# Editing a helical minibinder against DGCR6

The target was protein DGCR6 from Protostomia, possibly just one domain of it: MDHNHNSKEELQHRHYRFLSDLQNMSRELPGKFQQRLPYDLLSALANALLDGTAFEIVKGLEEVQHLEEKSLFTQRLKLLNDHKSQRHEMSKKHKELIMENQHKPHNLPLIEAQVERELETMERRLEEEMKRRDMKIILELDQKLMDQQSMLEKAGVPGFFVTNNRHDVRLQMYLLDFITRLATKERENRGLQ

The starting design was a 63-residue minibinder: SALSRLEELIEEAEDSDSSAYLYNFAESIAKRAKKAEENGDDDSDEFERMLRFAIALMELMMQ

Structure prediction before any mutation:
């Protein structure tokens, strides 16, 4: 017990440092969010950060978020490239069709009307395909959010729980930013050897 | 600009009941784009594509 005295004092100083920093960062927020970050919540968060586990979890979640965002962007880009190829093939078809009929003045207006209708039909289909892909992406993003919230809640990080409420999510986003800024400051302090 | 358009959509979506992750994702992209603009370094095609990606999803969400 007595040989832990300096360790207990160091943890208390670390706790007060974290709490002071969290309170300062909280004052930067709009008033409606400041009201949702009372002393008791910030103190509980500062205490939860002491062993460093939450810093590692948030770092890992940030890395996963970047990979997931890139993956979703890549999915969309592949569809865009497929659509670009389809537009190219349609353009080639229409150029050939016009060339085959440029010396047949009775046919040319009919061919031009066909070209216009086919372009409109294709563009409508491509738009619907992209809309369906984007809706699927949005649903996947919502599931990833729930997974992140669940992991932080199970880890005991105060302020995190599964929710789809925008104001709750925005507050959690601010808390993640606070944790990340504290982690950066802690790494800089250790680098001052 | 794409950044200005995304910021406008984020503001319009503040009271919406639609996807909470998409809102958070758009805010993240906008924040990173502002940092890149301040550093004068990241006018890369990838950053512009990510902004356009976020805009497309936000516009769909706002329908």
């Amino acid at each position: 017990m007595d040989h832990n005295h300096n360790s207990k004092e160091e943890l208390q100083h670390r706790h007060y440092r974290f709490l002071s920093d969290l309170q300062n960062m909280s004052r930067e927020l709009p008033g409606k969010f400041q009201q949702r970050l009372p002393y008791d919540l910030l103190s509980a968060l500062a205490n939860a950060l002491l062993d460093g586990t939450a810093f590692e979890i948030v770092k890992g979640l940030e890395e996963v978020q970047h990979l997931e965002e890139k993956s979703l962007f890549t999915q969309r880009l592949k569809l865009l490239n497929d659509h670009k190829s389809q537009r190219h093939e349609m353009s080639k078809k229409h150029k050939e069709l016009i060339m085959e009929n440029q010396h047949k003045p009775h046919n040319l207006p009919l061919i031009e009307a066909q070209v216009e209708r086919e372009l409109e039909t294709m563009e409508r289909r491509l738009e619907e395909e992209m809309k369906r892909r984007d809706m699927k992406i949005i649903l996947e993003l919502d599931q990833k959010l729930m997974d992140q919230q669940s992991m932080l809640e199970k880890a005991g990080v105060p302020g995190f729980f599964v929710t789809n409420n925008r104001h709750d999510v925005r507050l959690q986003m601010y808390l993640l930013d606070f944790i990340t800024r504290l982690a950066t400051k802690e790494r800089e302090n250790r680098g001052l050897q | 600009s794409a950044l200005s358009r995304l910021e406008e959509l984020i503001e319009e979506a503040e009271d919406s009941d639609s996807s909470a992750y998409l809102y958070n994702f758009a805010e993240s992209i906008a924040k990173r784009a502002k940092k890149a603009e301040e550093n004068g370094d990241d006018d890369s095609d990838e950053f512009e594509r990510m902004l356009r990606f976020a805009i497309a999803l936000m516009e769909l969400m706002m329908q």

The site was mostly helical, with exposed hydrophobic side chains set among charged ones. The binder's third helix lay against the target's Phe73, Ile137 and Ile138. Its second helix ran past Leu141, Leu145 and Met173, while the end of its first helix and the following loop met Arg166. Throughout, residues numbered up to 63 belong to the binder and higher numbers to the target.

All structures and effects on binding here came from computation, and none was measured. Each variant was compared with its parent, the best design up to that point.

## 1. Asp17Asn + Leu60Met

With Asp17Asn + Leu60Met in place, predicted binding was about the same as the parent's. Neither Asp nor Asn at loop position 17 touched the target consistently. On the third helix, Met60 kept leucine's contacts with Asp134, Met135 and Ile138 and also reached Lys131. Trading one flexible hydrophobic side chain for another seemed to matter little, and the parent stayed.

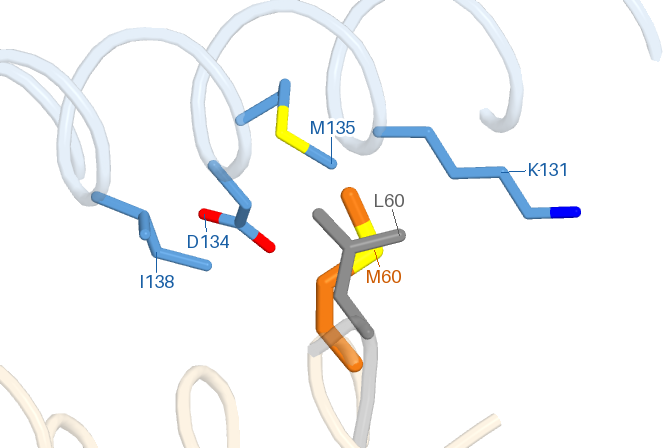
Leu60Met beside Lys131, Asp134, Met135 and Ile138, with the old side chain in gray, the new one in orange and target residues in blue. Dashes in these pictures mark polar contacts in a single prediction; the discussion ignores those that don't recur across predictions.

## 2. Tyr21His + Glu27Met

Tyr21His + Glu27Met came next, and modelled binding held steady. On the second helix, Tyr21 had rested on Leu141 and Leu145; the smaller histidine met Asp142 and Leu145. Met27 gave up glutamate's salt bridge to Arg170 but still lay against that arginine and Met173. The salt bridge may have been dispensable, though the edits could have offset each other. Neither was kept.

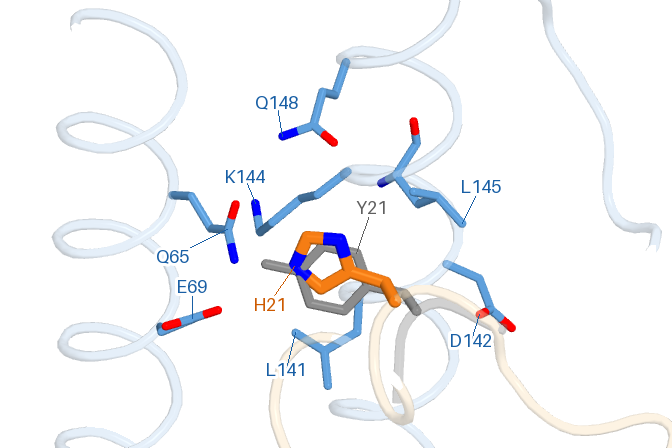
Tyr21His near the target's Leu141, Asp142 and Leu145.

## 3. Tyr23Phe

As far as predicted binding went, Tyr23Phe was neutral. Tyr23, on the second helix, had leaned on Arg166 and Arg170 and hydrogen-bonded to the latter. Without the hydroxyl, the ring touched only Arg170, suggesting that the hydrogen bond contributed little. The parent was unchanged.

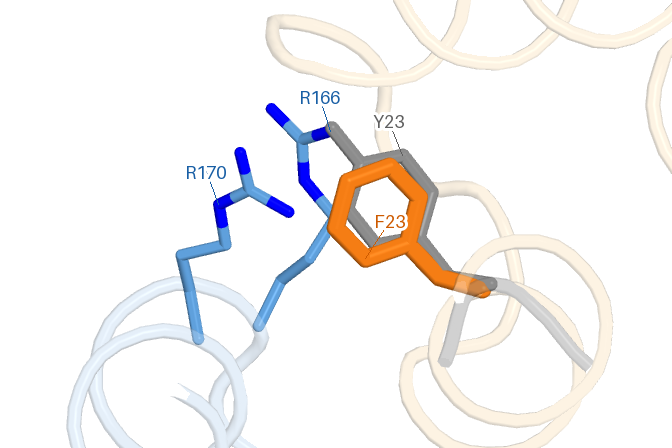
Tyr23Phe with the target's Arg166 and Arg170.

## 4. Ala13Ser + Leu60Phe + Met61Arg

With Ala13Ser + Leu60Phe + Met61Arg, computed binding was stronger than the parent's. Ser13 preserved alanine's backbone hydrogen bond to Arg166. Phe60 covered leucine's patch plus Lys131, and Arg61 settled against Ile138, where methionine had made no lasting contact. Elsewhere, Glu46 gained a salt bridge to Lys70.

A broad ring and arginine's long carbon stem could both help bury the surface around Met135 and Ile138, but no edit could be credited alone. This variant became the parent.

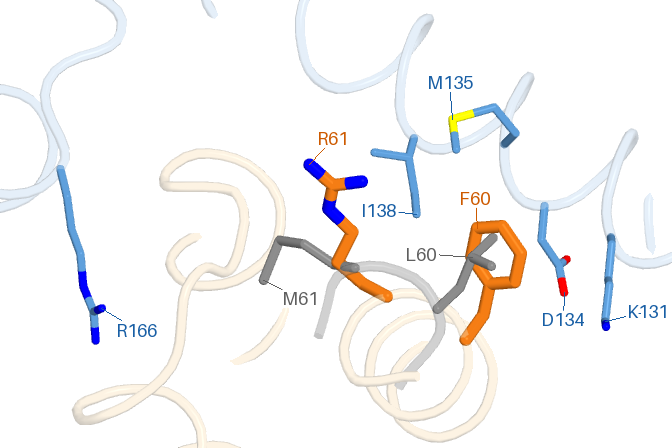
Leu60Phe and Met61Arg near the target's Lys131, Asp134, Met135 and Ile138.

## 5. Tyr21Lys + Phe60Thr

After Tyr21Lys + Phe60Thr, modelled binding dropped. In this parent, Tyr21 had spread across a patch including Asp142, Leu145 and Val169 and hydrogen-bonded to the Thr163 backbone. Lysine touched only Asp142. Thr60 hydrogen-bonded to Asp134 but no longer reached Lys131 or Ile138, which Leu, Met and Phe had all touched in the latter case. A short polar residue plausibly left this hydrophobic spot exposed, though either edit could have been responsible. Both were discarded.

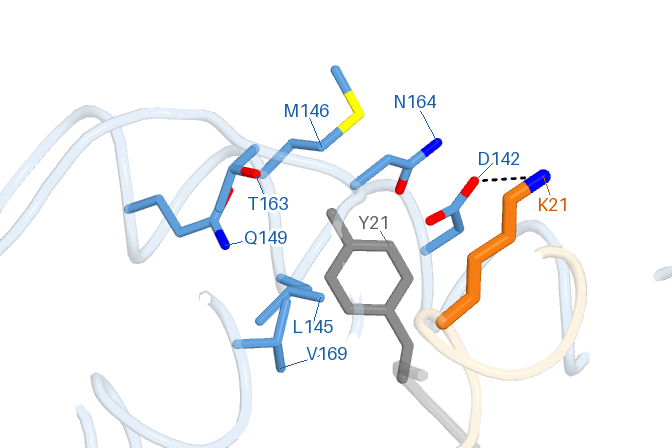
Tyr21Lys near the target's Asp142, Leu145, Thr163 and Val169.

## 6. Arg49Tyr

Arg49Tyr made no real difference to predicted binding. From the third helix, both arginine and tyrosine lay against Phe73, so an aromatic partner offered no evident advantage. Elsewhere, Tyr21 gained a hydrogen bond to Gln65, while Arg32 lost its polar links to His66 and Glu69. The parent kept Arg49.

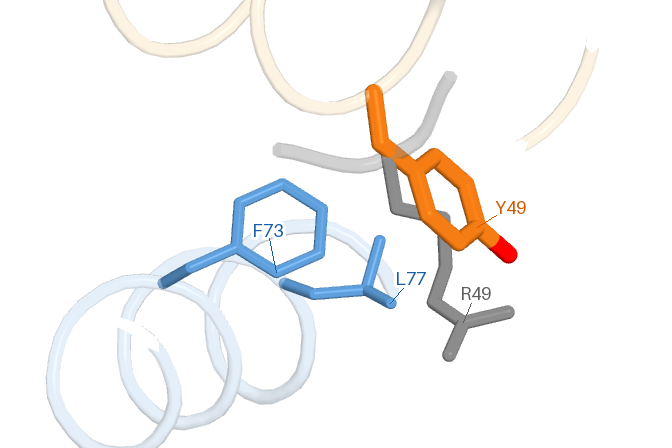
Arg49Tyr beside the target's Phe73 and Leu77.

## 7. Ser13Gln + Phe53Val

With Ser13Gln + Phe53Val in place, predicted binding was far weaker. The variant could not be placed reliably on the target, so there were no new contacts to read. Ser13 had bonded to Arg166 through its backbone, which glutamine could in principle also do. Phe53, however, had nestled among Leu72, Phe73, Arg76 and Ile137, a space valine would struggle to fill. That made it the likelier, though unproven, cause. The pair was rejected.

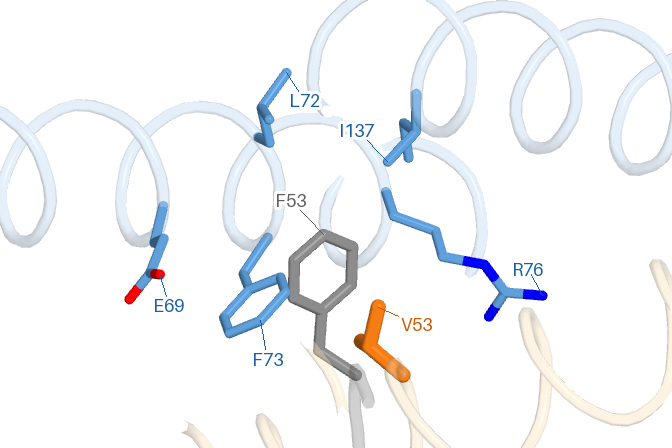
Phe53Val among the target's Leu72, Phe73, Arg76 and Ile137.

## 8. Glu27Leu + Leu57Phe

Glu27Leu + Leu57Phe sent modelled binding down sharply, again with no trustworthy bound structure. Leucine could not make Glu27's salt bridge to Arg170, but variant 2 had lost that without apparent cost. Suspicion therefore fell on the third helix, where Leu57 had fitted against Asp134 and Ile137 and a rigid ring may have been too bulky. Neither edit went forward.

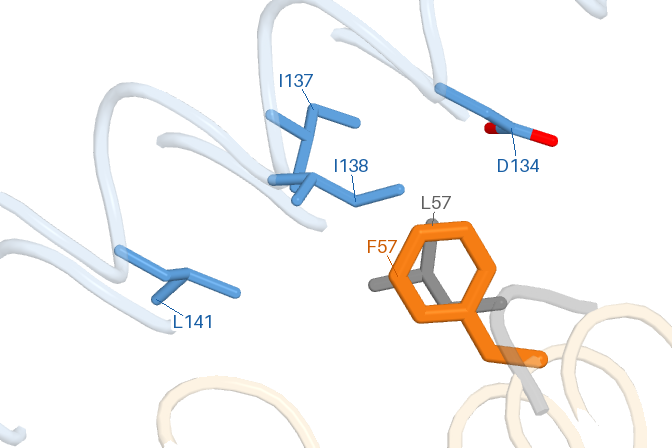
Leu57Phe beside the target's Asp134, Ile137, Ile138 and Leu141.

## 9. Glu27Ile + Lys31Glu

Together, Glu27Ile + Lys31Glu were beneficial for predicted binding. Ile27 rested against Arg170 in place of the old salt bridge. One turn along the helix, Glu31 lost lysine's salt bridge to Asp177 and only grazed Tyr174. Asn24 also came into contact with Arg170, while Tyr23 left it.

Isoleucine may have suited the nonpolar part of the arginine side chain, with Glu31 keeping a negative charge nearby, but their effects were not separated. This became the new parent.

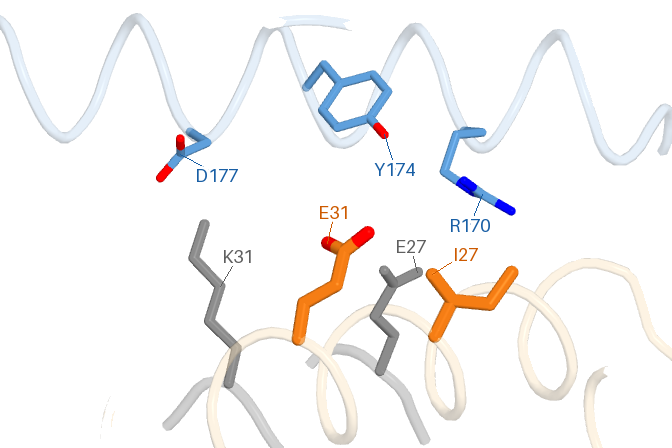
Glu27Ile and Lys31Glu near the target's Arg170, Tyr174 and Asp177.

## 10. Ala20Met + Glu31Gln

With Ala20Met + Glu31Gln, computed binding was weaker than the parent's. Ala20, at the start of the second helix, had sat against Asn164 and Arg166; methionine touched Asn164 and Val169 instead. Gln31 made no consistent contact, and the Glu46–Lys70 salt bridge disappeared. Extra bulk near the target's loop or the lost negative charge could have explained the decline. The parent stood.

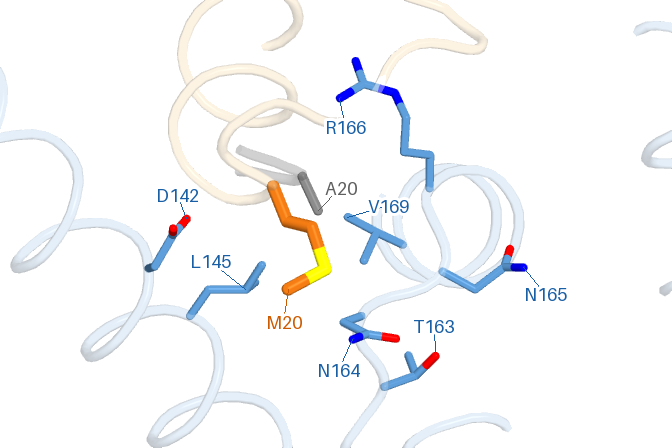
Ala20Met near the target's Asn164, Arg166 and Val169.

## 11. Ser13Asn + Ser18Arg + Ala56Ser

On trying Ser13Asn + Ser18Arg + Ala56Ser, modelled binding fell. Asn13 retained the backbone hydrogen bond to Arg166, and position 56 only brushed Arg76 before and after. The clearest change was in the binder's loop, where Ser18 had hydrogen-bonded to Arg166 and Arg18 made no stable contact. Losing that bond while adding a like charge nearby was a plausible cause. None of these edits was kept.

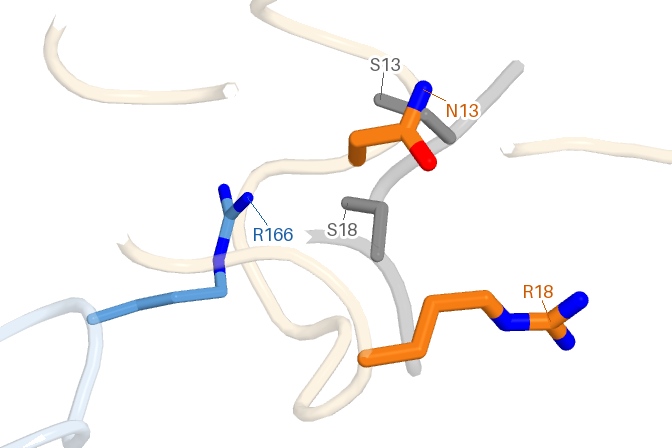
Ser13Asn and Ser18Arg with the target's Arg166.

## 12. Ser18Gly + Tyr21Leu

For predicted binding, Ser18Gly + Tyr21Leu was strongly detrimental. Gly18 also lost the bond to Arg166, and glycine may have loosened the loop. Leu21 kept tyrosine's contacts with Asp142 and Leu145 but lost Leu141 and a hydrogen bond to Glu69. The repeated loss at position 18 suggested that serine helped there, though both tests included other edits. The parent remained.

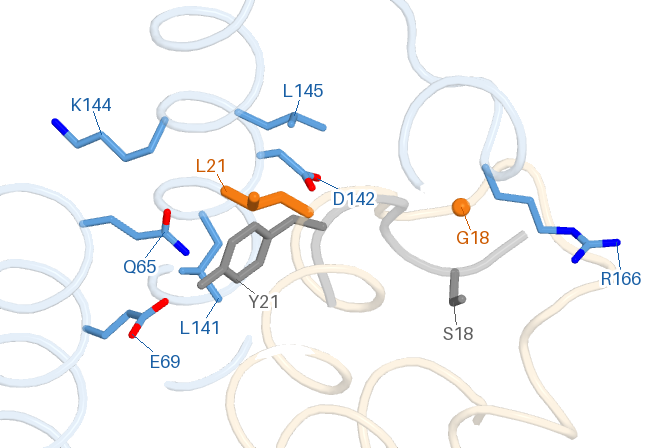
Tyr21Leu and Ser18Gly near the target's Glu69, Leu141, Asp142, Leu145 and Arg166.

## 13. Tyr23Arg

With Tyr23Arg alone, predicted binding was stronger. Tyr23 had been leaning on Arg166, whereas Arg23 had no persistent contact with the target. Elsewhere, Tyr21 gained contact with Met173. The gain belonged to this one edit, but the contacts did not explain it. Arg23 was carried forward.

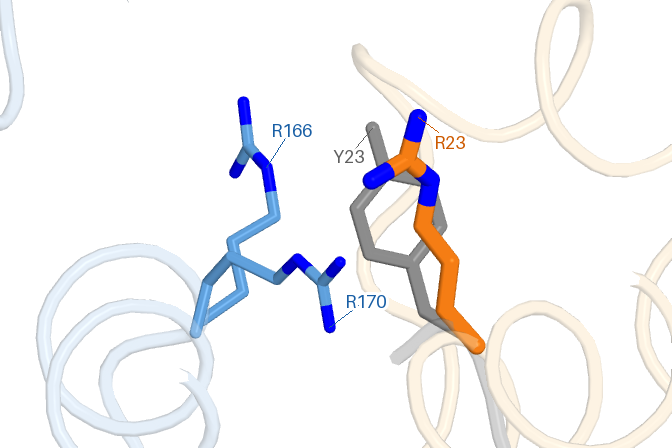
Tyr23Arg near the target's Arg166 and Arg170.

## 14. Phe25Tyr + Glu46Trp

Phe25Tyr + Glu46Trp lowered modelled binding. On the second helix, Tyr25 kept phenylalanine's contact with Glu69 and added Leu141. On the third, Trp46 lay against Lys70 and Phe73, replacing the salt bridge to Lys70. Meanwhile, Tyr21 shifted from Gln65, Leu141 and Met173 toward Asp142, Thr163 and Asn164. The lost charge pair or this rearrangement may have outweighed the added packing, and both edits were dropped.

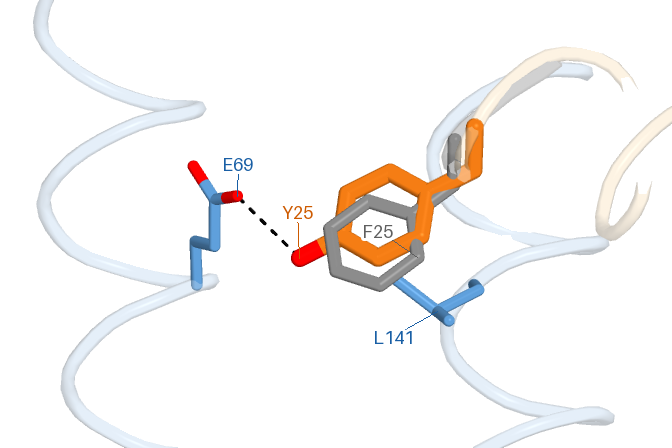
Phe25Tyr beside the target's Glu69 and Leu141.

## 15. Tyr21Gly + Leu51Gln

Tyr21Gly + Leu51Gln proved beneficial for predicted binding. Tyr21 had hydrogen-bonded to Gln65 and Glu69 and touched Leu141, Leu145 and Met173. Glycine surrendered all that and formed a backbone hydrogen bond to Asp142. Its neighbours took over the hydrophobic surface: Asn24 met Leu145, Phe25 met Leu141 and Ile27 met Met173. Position 51 stayed clear of the target as either Leu or Gln.

Removing the side chain may have let the helix settle closer, which His, Lys and Leu would not have allowed. An indirect effect of Gln51 could not be excluded. Both edits were kept.

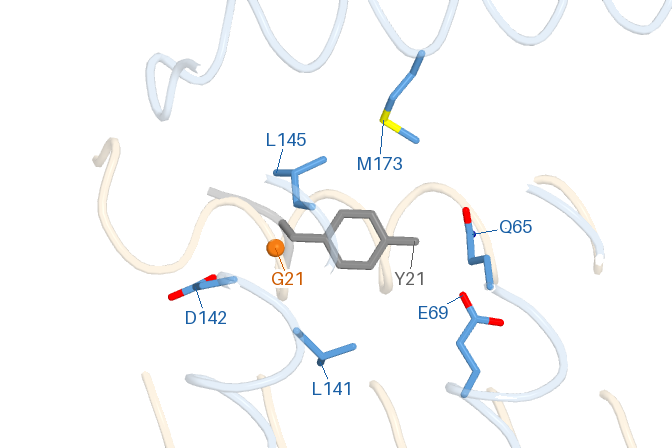
Tyr21Gly near the target's Gln65, Glu69, Leu141, Asp142, Leu145 and Met173.

## What this target wants from a binder

Variant 15 was the best design overall, with a confidently modelled interface and far stronger predicted binding than the start. It carried Ala13Ser + Tyr21Gly + Tyr23Arg + Glu27Ile + Lys31Glu + Leu51Gln + Leu60Phe + Met61Arg.

Its sequence was: SALSRLEELIEESEDSDSSAGLRNFAISIAERAKKAEENGDDDSDEFERMQRFAIALMEFRMQ

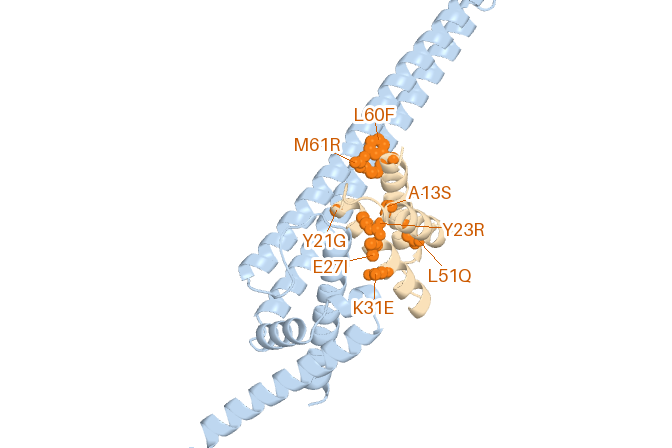
The final complex, with the target in pale blue, the binder in pale orange and side chains that differ from the start as orange spheres.

The predictions favored a hydrophobic face on the third helix: aromatic Phe53 between the target's Phe73 and Ile137, medium-sized Leu57 beside it, and large Phe60 and long Arg61 over Ile138.

On the second helix, they favored small residues at 20 and 21, whose backbones bonded to Asp142, followed by Asn24, Phe25 and Ile27 covering Leu141, Leu145 and Met173. Arginine was preferred to tyrosine at 23, for unclear reasons. Complementary charges lined the final interface, pairing the binder's Asp17 with Arg166, Glu31 with Arg170, Arg32 with Glu69 and Lys35 with Asp177.

The predictions argued against shrinking 53 or 60, enlarging 20 or 57, and replacing Ser18 or Glu46, although each warning came from combined edits. Overall, they favored side chains sized to their space, and added bulk or extra contacts did not reliably help.